Substitutions in a minibinder against a ParB/sulfiredoxin domain protein

The target is a ParB/sulfiredoxin domain-containing protein from Actinomycetes.

Target sequence: MTWEELVAANPEVIRRTLPLVPWRIELLWRLDLPVRRVAVRELEWLFDLPLWQRDGVRFQVSPRQVRTNPERFPDHYRRVMESDLEYPIHLVEHNGRLVVLDGFHRLLKASVLGLAEIDAMVLSQADLRSVCADGR

Starting binder sequence: GKSPLEIIQDAVDKNKPFTPEEIEKVYKFLIKHAESKDQAKIHKEIYETLKKNKGNVKAKITIGGKPHPIADYLEQVNNMLWLKLKASQ

The two are predicted to dock like this:
Amino acid sequence: MTWEELVAANPEVIRRTLPLVPWRIELLWRLDLPVRRVAVRELEWLFDLPLWQRDGVRFQVSPRQVRTNPERFPDHYRRVMESDLEYPIHLVEHNGRLVVLDGFHRLLKASVLGLAEIDAMVLSQADLRSVCADGR
Amino acid sequence: GKSPLEIIQDAVDKNKPFTPEEIEKVYKFLIKHAESKDQAKIHKEIYETLKKNKGNVKAKITIGGKPHPIADYLEQVNNMLWLKLKASQ
């Protein structure tokens, strides 16, 4: 399975919105970047992305659906509310806008709690390359 | 029986502890698909931590000097492996 085939498995809206490069979570969590305050409102447009599975089928549920209908998505809502806001989320600029690499549950929790801002580490393009397999 | 991908997804989604048999099956699966020596070391640490904590996915491993729930790590890795393995069917 090539990386190009993995990218093509994502819905078009995700492909045009998020940088689908082979970053690895353990490398991301080892980055030592400054923590910044970022407005939750500037990231809320990402809540329409169909990021989460339903009944074993991927790409079915958006963060906005979970926020609006927590009783329909109790497992997702529980995971959102159990997330730990002491951990900064990871953002990168993609196509002129900030997008989330890691921390959609924490971002949604901040939104549910009505917080104006969230702690974030903002990756440069060089940082993003450094957390990909083989630095690619 | 359930595949390792399904076992991991259930545990993450439902906060369901792994049984001892599931811990072994998940570890074998994760090691088979590790992409580096560093990742293999993390998968071994997850294995030992799960055994100490009776399969509890809220138990934490340390990465980058900070504790992270095993569930958060497994979700990201399982999503990638799901694409690689299911998309090829």

All structures and changes in binding described here are computed predictions, not laboratory measurements.

1. Ile63Phe, Gly64Tyr and Leu83Val are made in the starting binder, which serves as the parent sequence until a design improves on it. Predicted binding is much weaker. The binder's Ile63 lies against target Glu26, Trp29 and Arg30, whereas phenylalanine keeps only Trp29, and the neighboring Tyr64 takes up Arg30. Binder Val83 rests on target Leu6. Two added rings may fit this surface less well than one branched side chain, although the substitutions are not tested separately.

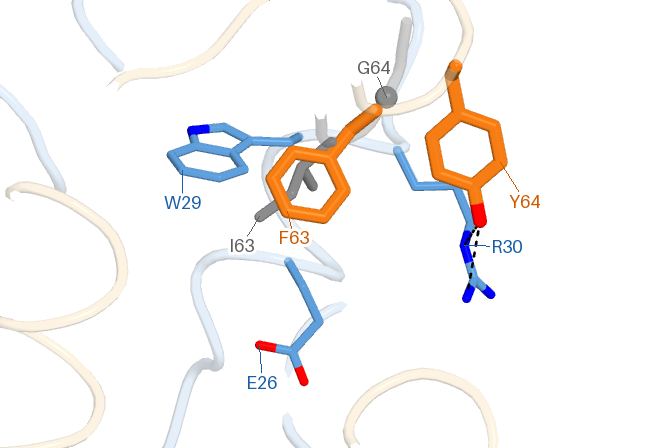
Ile63Phe and Gly64Tyr near target Glu26, Trp29 and Arg30, with old side chains in gray, new ones in orange and target residues in blue. These views use one predicted model apiece and draw its polar contacts as dashes; the text follows the consensus of the predictions, so the two can differ.

2. His68Leu with Asn79Trp comes out behind in the prediction. The binder's His68 touches both Trp29 and Tyr87 of the target; leucine gives up Tyr87 for Ile25. Binder Trp79 trades a hydrogen bond to target Arg58 for packing against Arg58 and Leu6. Binder Asp72 and Tyr73 also lose hold of Trp29, so the new hydrophobic contacts may come at the expense of existing ones.

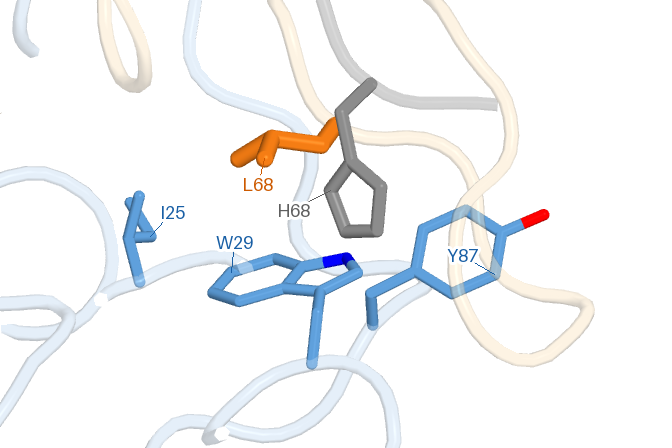
His68Leu with target Ile25, Trp29 and Tyr87.

3. The combination of Lys14His, Gln39Phe and Pro67Lys is computed to be unfavorable. Binder His14 makes closer contact with target Asp75 and Arg78, as does Phe39 with target Arg24 and Glu26. However, the backbone hydrogen bond from binder position 67 to target Tyr87 disappears, along with the packing of binder Lys66 there. Loosening this strand may outweigh the gains.

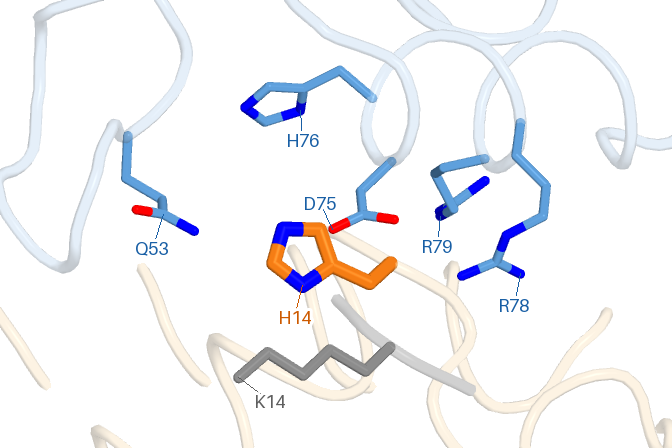
Lys14His with target Asp75, His76, Arg78 and Arg79.

4. With Asp72Met and Ser88Ile, the design is expected to be a much weaker binder. Met72, in the binder's fourth helix, keeps the aspartate's contact with target Trp29 and adds Tyr87, while Ile88 finds no lasting partner. Binder Lys58 loses its salt bridge to target Glu82, and binder Asn79 its hydrogen bond to target Arg58. Removing a negative charge near the target's arginines may also be costly.

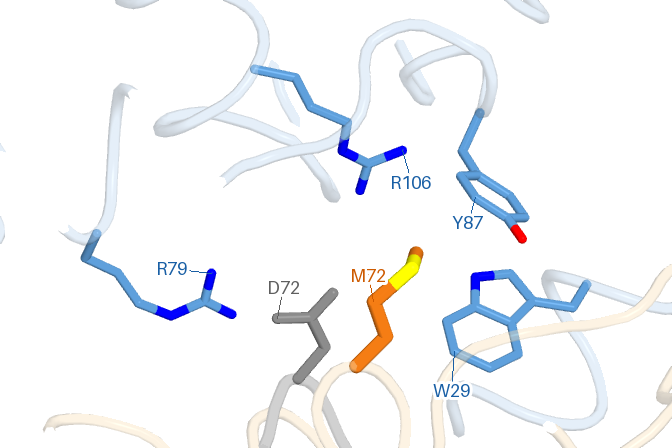
Asp72Met with target Trp29, Arg79, Tyr87 and Arg106.

5. Glu75Leu and Gln76Ile leave predicted binding essentially unchanged, and are not kept. Binder position 75 exchanges its salt bridge with target Arg79 for nonpolar contact with the same residue. Binder Ile76 extends the glutamine's contact with target Ile25 to Trp23 and Trp29. The added packing may roughly offset the lost ion pair.

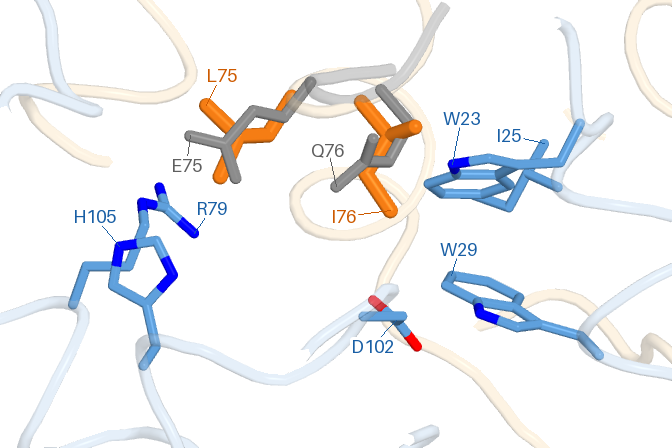
Gln76Ile and Glu75Leu with target Trp23, Ile25, Trp29 and Arg79.

6. A design bearing Gln9Phe, Glu35His and Ile42Met falls far behind in the prediction. Binder Phe9 settles against target Gln53 and Gly56, His35 against target Arg24, and Met42 keeps the isoleucine's contact with target Glu26. Elsewhere, binder Ile63 slips off Glu26 and Lys66 off target Tyr87. These modest shifts do not clearly explain so large a decline.

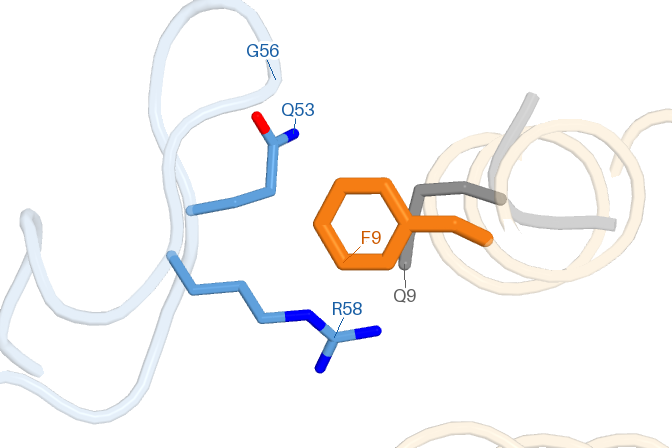
Gln9Phe with target Gln53, Gly56 and Arg58.

7. Val12Ile together with Leu83His is computed to be about neutral, so the parent sequence stands. Binder Ile12 still lies against target Arg79 and adds a backbone hydrogen bond to Arg78. Binder His83 sits against target Leu6 and Phe59, which leucine only grazes. Both sites appear to accommodate these side chains without benefit.

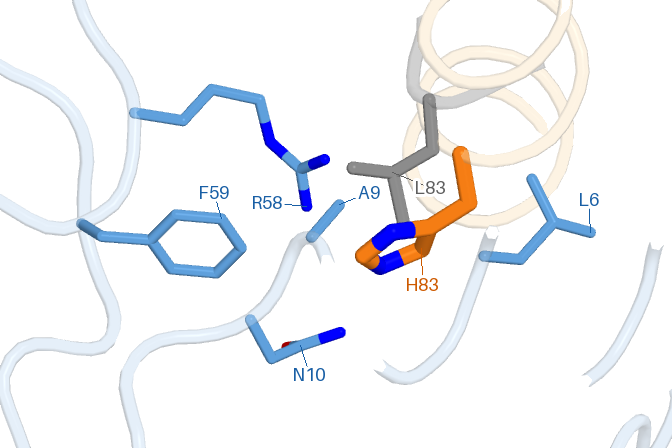
Leu83His with target Leu6, Ala9, Asn10, Arg58 and Phe59.

8. For Pro67Val, His68Ile and Ala87Phe, predicted binding is far weaker. Binder Val67 touches target Tyr87 but lacks the proline's backbone hydrogen bond, and Ile68, like leucine before it, leaves Tyr87 for Ile25 while keeping Trp29. Binder Phe87 adds target Ala9 to its contact with Met1. That peripheral gain seems unable to compensate for a disturbed strand and the loss of binder Lys58's salt bridge to target Glu82.

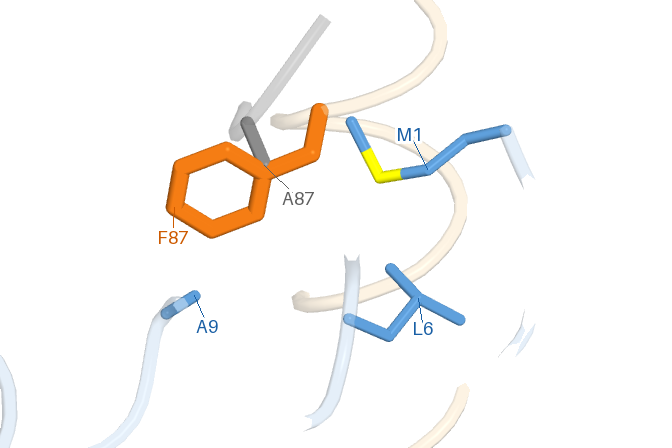
Ala87Phe with target Met1, Leu6 and Ala9.

9. Asn15Glu, Pro67His and His68Leu yield what is expected to be a weaker binder. Binder Glu15 forms a salt bridge with target Arg78 but also approaches the like-charged Glu82. Binder His67 preserves the backbone hydrogen bond to target Tyr87, while Leu68 touches only Trp29. The recurring loss of contact between position 68 and Tyr87 suggests that the flat, polar histidine ring suits these aromatic partners better than an aliphatic group does.

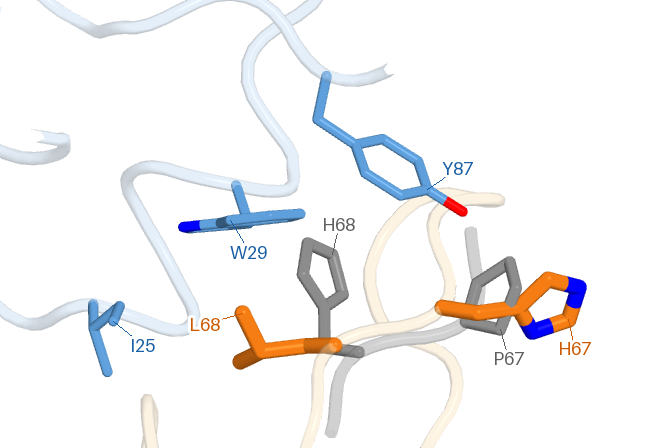
His68Leu and Pro67His with target Ile25, Trp29 and Tyr87.

10. Asp38Tyr, Ile63Trp and His68Ile are computed to be strongly unfavorable. The binder cannot be placed reliably on the target, so its new contacts are unknown. In the parent sequence, Asp38 pairs with target Arg30, and Ile63 and His68 both touch target Trp29. Removing that charge while reshaping both Trp29 contacts plausibly disrupts the whole patch.

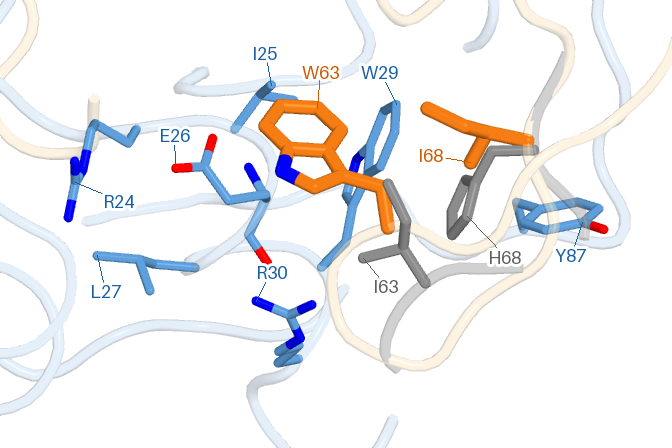
Ile63Trp and His68Ile, laid onto the parent sequence's pose, with target Glu26, Trp29, Arg30 and Tyr87.

11. Predicted binding is weaker with Asp38Gln, Leu83Ile and Lys84Thr. The neutral Gln38 of the binder cannot form the salt bridge to target Arg30 and only brushes it. Binder Ile83 gains contact with target Leu6, but the short Thr84 largely loses the contact that lysine makes there. The missing ion pair is a likely contributor, even though the amide removes a negative charge from beside target Glu26.

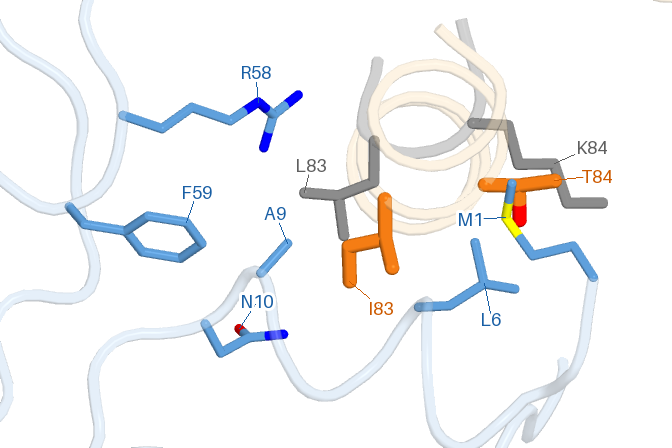
Leu83Ile and Lys84Thr with target Leu6, Ala9, Asn10, Arg58 and Phe59.

12. Asn15Gly, Asp38Glu and Trp82Tyr come out level with the parent sequence in the prediction, and are not adopted. Binder Glu38 maintains the salt bridge to target Arg30, Tyr82 lies against target Arg58 as tryptophan does, and position 15 remains marginal. Charge appears to matter more than length at position 38. Binder Lys66 loses target Tyr87 here too, so that contact seems dispensable.

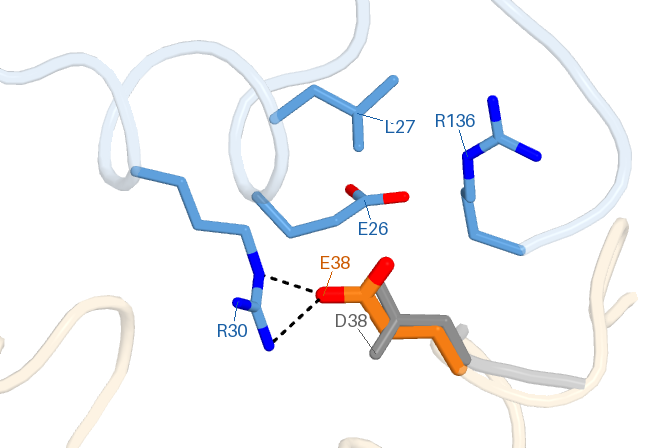
Asp38Glu with target Glu26, Leu27 and Arg30.

13. Pro67Val, Gln76Glu and Met80Phe give a design expected to be a far weaker binder. Each substituted position keeps its target partner: Tyr87, Ile25 and Trp3, respectively. Binder Lys66 and His68, however, both lose Tyr87. Replacing the rigid proline may alter how the strand presents its neighbors, and Glu76 may pay a penalty for carrying a charge against a nonpolar side chain.

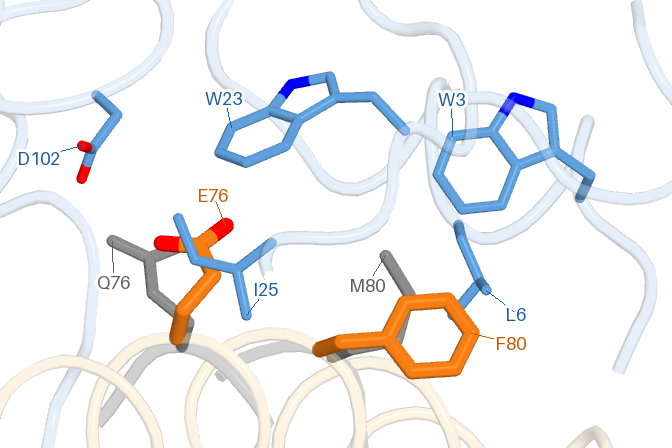
Gln76Glu and Met80Phe with target Trp3, Trp23, Ile25 and Asp102.

14. The set Lys58Arg, Lys66Tyr and Asp72Ile is computed to be highly unfavorable. No dependable arrangement of the complex emerges. In the parent sequence, these binder positions meet target Glu82, Tyr87 and Trp29, respectively. The cause cannot be isolated, but as in design 4, a hydrophobic replacement for Asp72 accompanies a large decline.

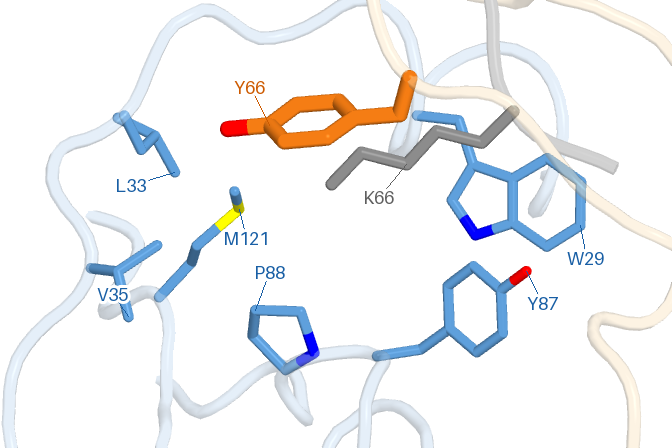
Lys66Tyr with target Trp29, Leu33, Val35, Tyr87 and Pro88.

15. Asp38Ser with His68Asp finishes far behind in the prediction. The binder's placement is again too uncertain to read contacts from. Serine cannot supply the charge that pairs with target Arg30, and aspartate offers no ring to target Trp29 and Tyr87. Polarity alone therefore seems insufficient at either binder position.

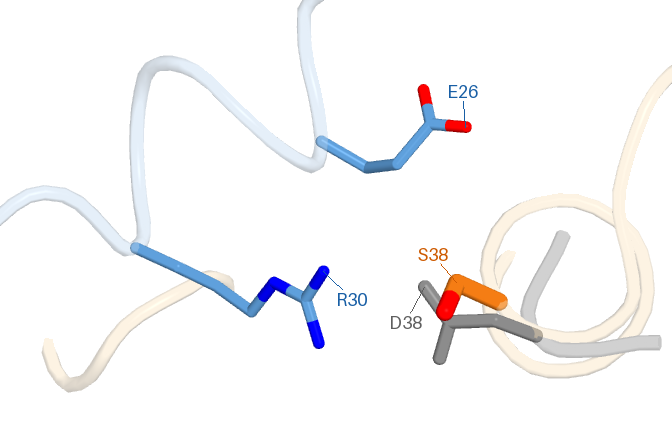
Asp38Ser with target Glu26 and Arg30.

16. With Asn15Asp and Asn79Ala, predicted binding is stronger, and this design becomes the parent sequence. Binder Ala79 gives up the hydrogen bond to target Arg58 and scarcely reaches it, while binder Asp15 lies near the like-charged target Glu82. These contacts do not explain the gain. Alanine's preference for helices may help the binder's fourth helix, but neither substitution can be credited alone.

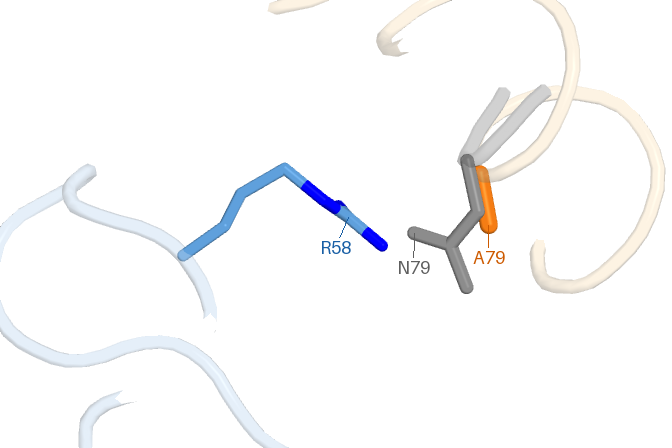
Asn79Ala with target Arg58.

17. Pro69Lys, Glu75Asp and Met80Gln are computed to be favorable, and are carried into a new parent sequence. Binder Lys69 donates a hydrogen bond to the backbone of target Glu82, where proline has no lasting contact. Binder Asp75 retains the salt bridge to target Arg79 with a shorter side chain. Binder Gln80 exchanges packing against target Trp3 for a hydrogen bond to the backbone of Trp23, which binder Gln76 now also touches. Satisfying these backbone groups may account for the improvement.

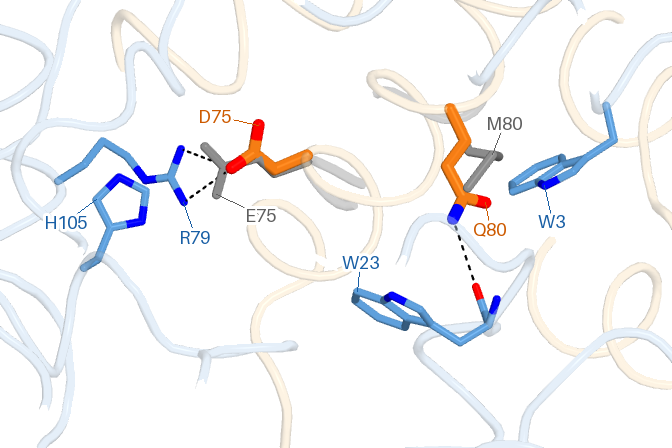
Glu75Asp and Met80Gln with target Trp3, Trp23, Arg79 and His105.

18. Ile63Glu and Asp72Tyr make predicted binding much weaker than that of the new parent sequence. Binder Glu63 keeps target Trp29 and forms a salt bridge with Arg30, but loses Glu26. Binder Asp72, which in this parent both touches Trp29 and pairs with target Arg79, gives way to a tyrosine making only glancing contacts. The new ion pair apparently cannot make up for these losses.

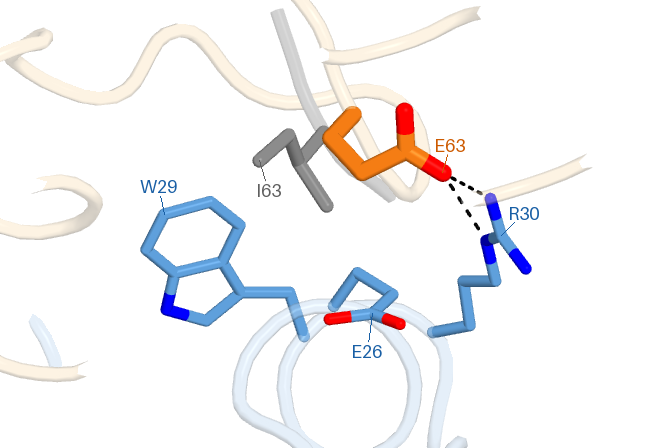
Ile63Glu with target Glu26, Trp29 and Arg30.

19. Lys14Arg, Gln39His and Gln80Ala come out behind in the prediction. Binder Arg14 remains as peripheral as lysine, and His39 gains a hydrogen bond to target Glu26. Binder Ala80 cannot bond to the backbone of target Trp23, and binder Ser36 and Leu83 lose target Arg24 and Phe59, respectively. The result is consistent with a useful role for Gln80, without isolating it.

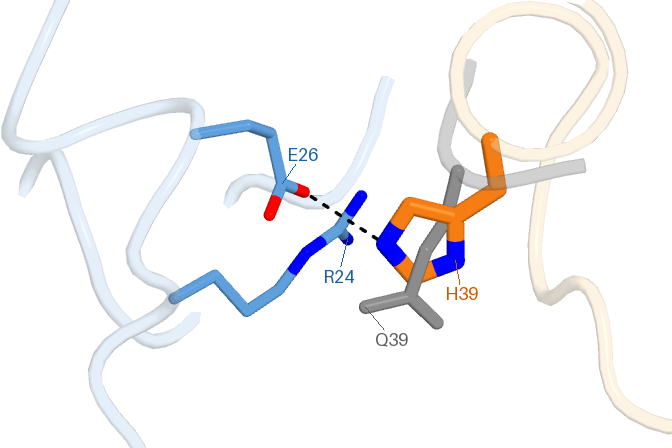
Gln39His with target Arg24 and Glu26.

The best design overall is design 17, which carries Asn15Asp, Pro69Lys, Glu75Asp, Asn79Ala and Met80Gln. It is expected to be a stronger binder than the starting sequence, and its interface is predicted with confidence.

Final binder sequence: GKSPLEIIQDAVDKDKPFTPEEIEKVYKFLIKHAESKDQAKIHKEIYETLKKNKGNVKAKITIGGKPHKIADYLDQVNAQLWLKLKASQ

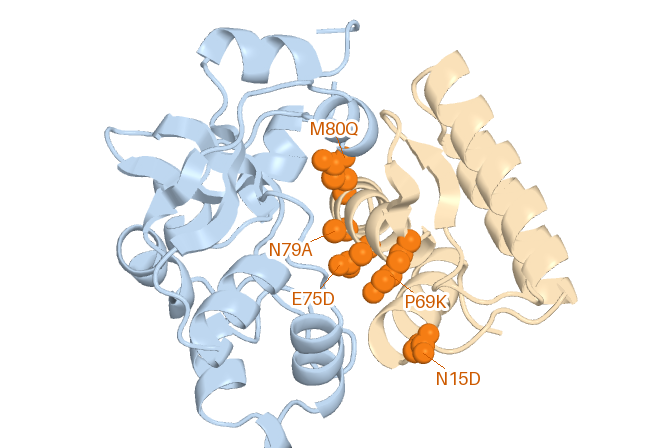
The final complex, with the target in pale blue, the binder in pale orange and the side chains that differ from the start as orange spheres.

The predictions favor a binder that closely covers target Trp29 and its neighbors Ile25, Glu26, Arg30 and Tyr87. On the binder, this calls for a branched aliphatic Ile63, a rigid Pro67, the ring of His68 and a small acidic Asp72, with Tyr73 also lying against Trp29. Every design that replaces one of the first four falls behind, although always in company with other substitutions.

Around this center, the predictions favor complementary charges and hydrogen bonds: an acid at binder position 38 for target Arg30, aspartates at 72 and 75 for target Arg79, Lys58 for target Glu82, and the donors Lys69 and Gln80 for the backbone of target Glu82 and Trp23. Alanine suffices at binder position 79, and positions 12, 82 and 83 allow some variation. The changes to avoid are aromatic or charged side chains at 63, aliphatic or acidic ones at 68, hydrophobic ones at 72, and loss of the charge at 38. Added hydrophobic bulk often makes new contacts with this target, but in none of these designs does it strengthen predicted binding.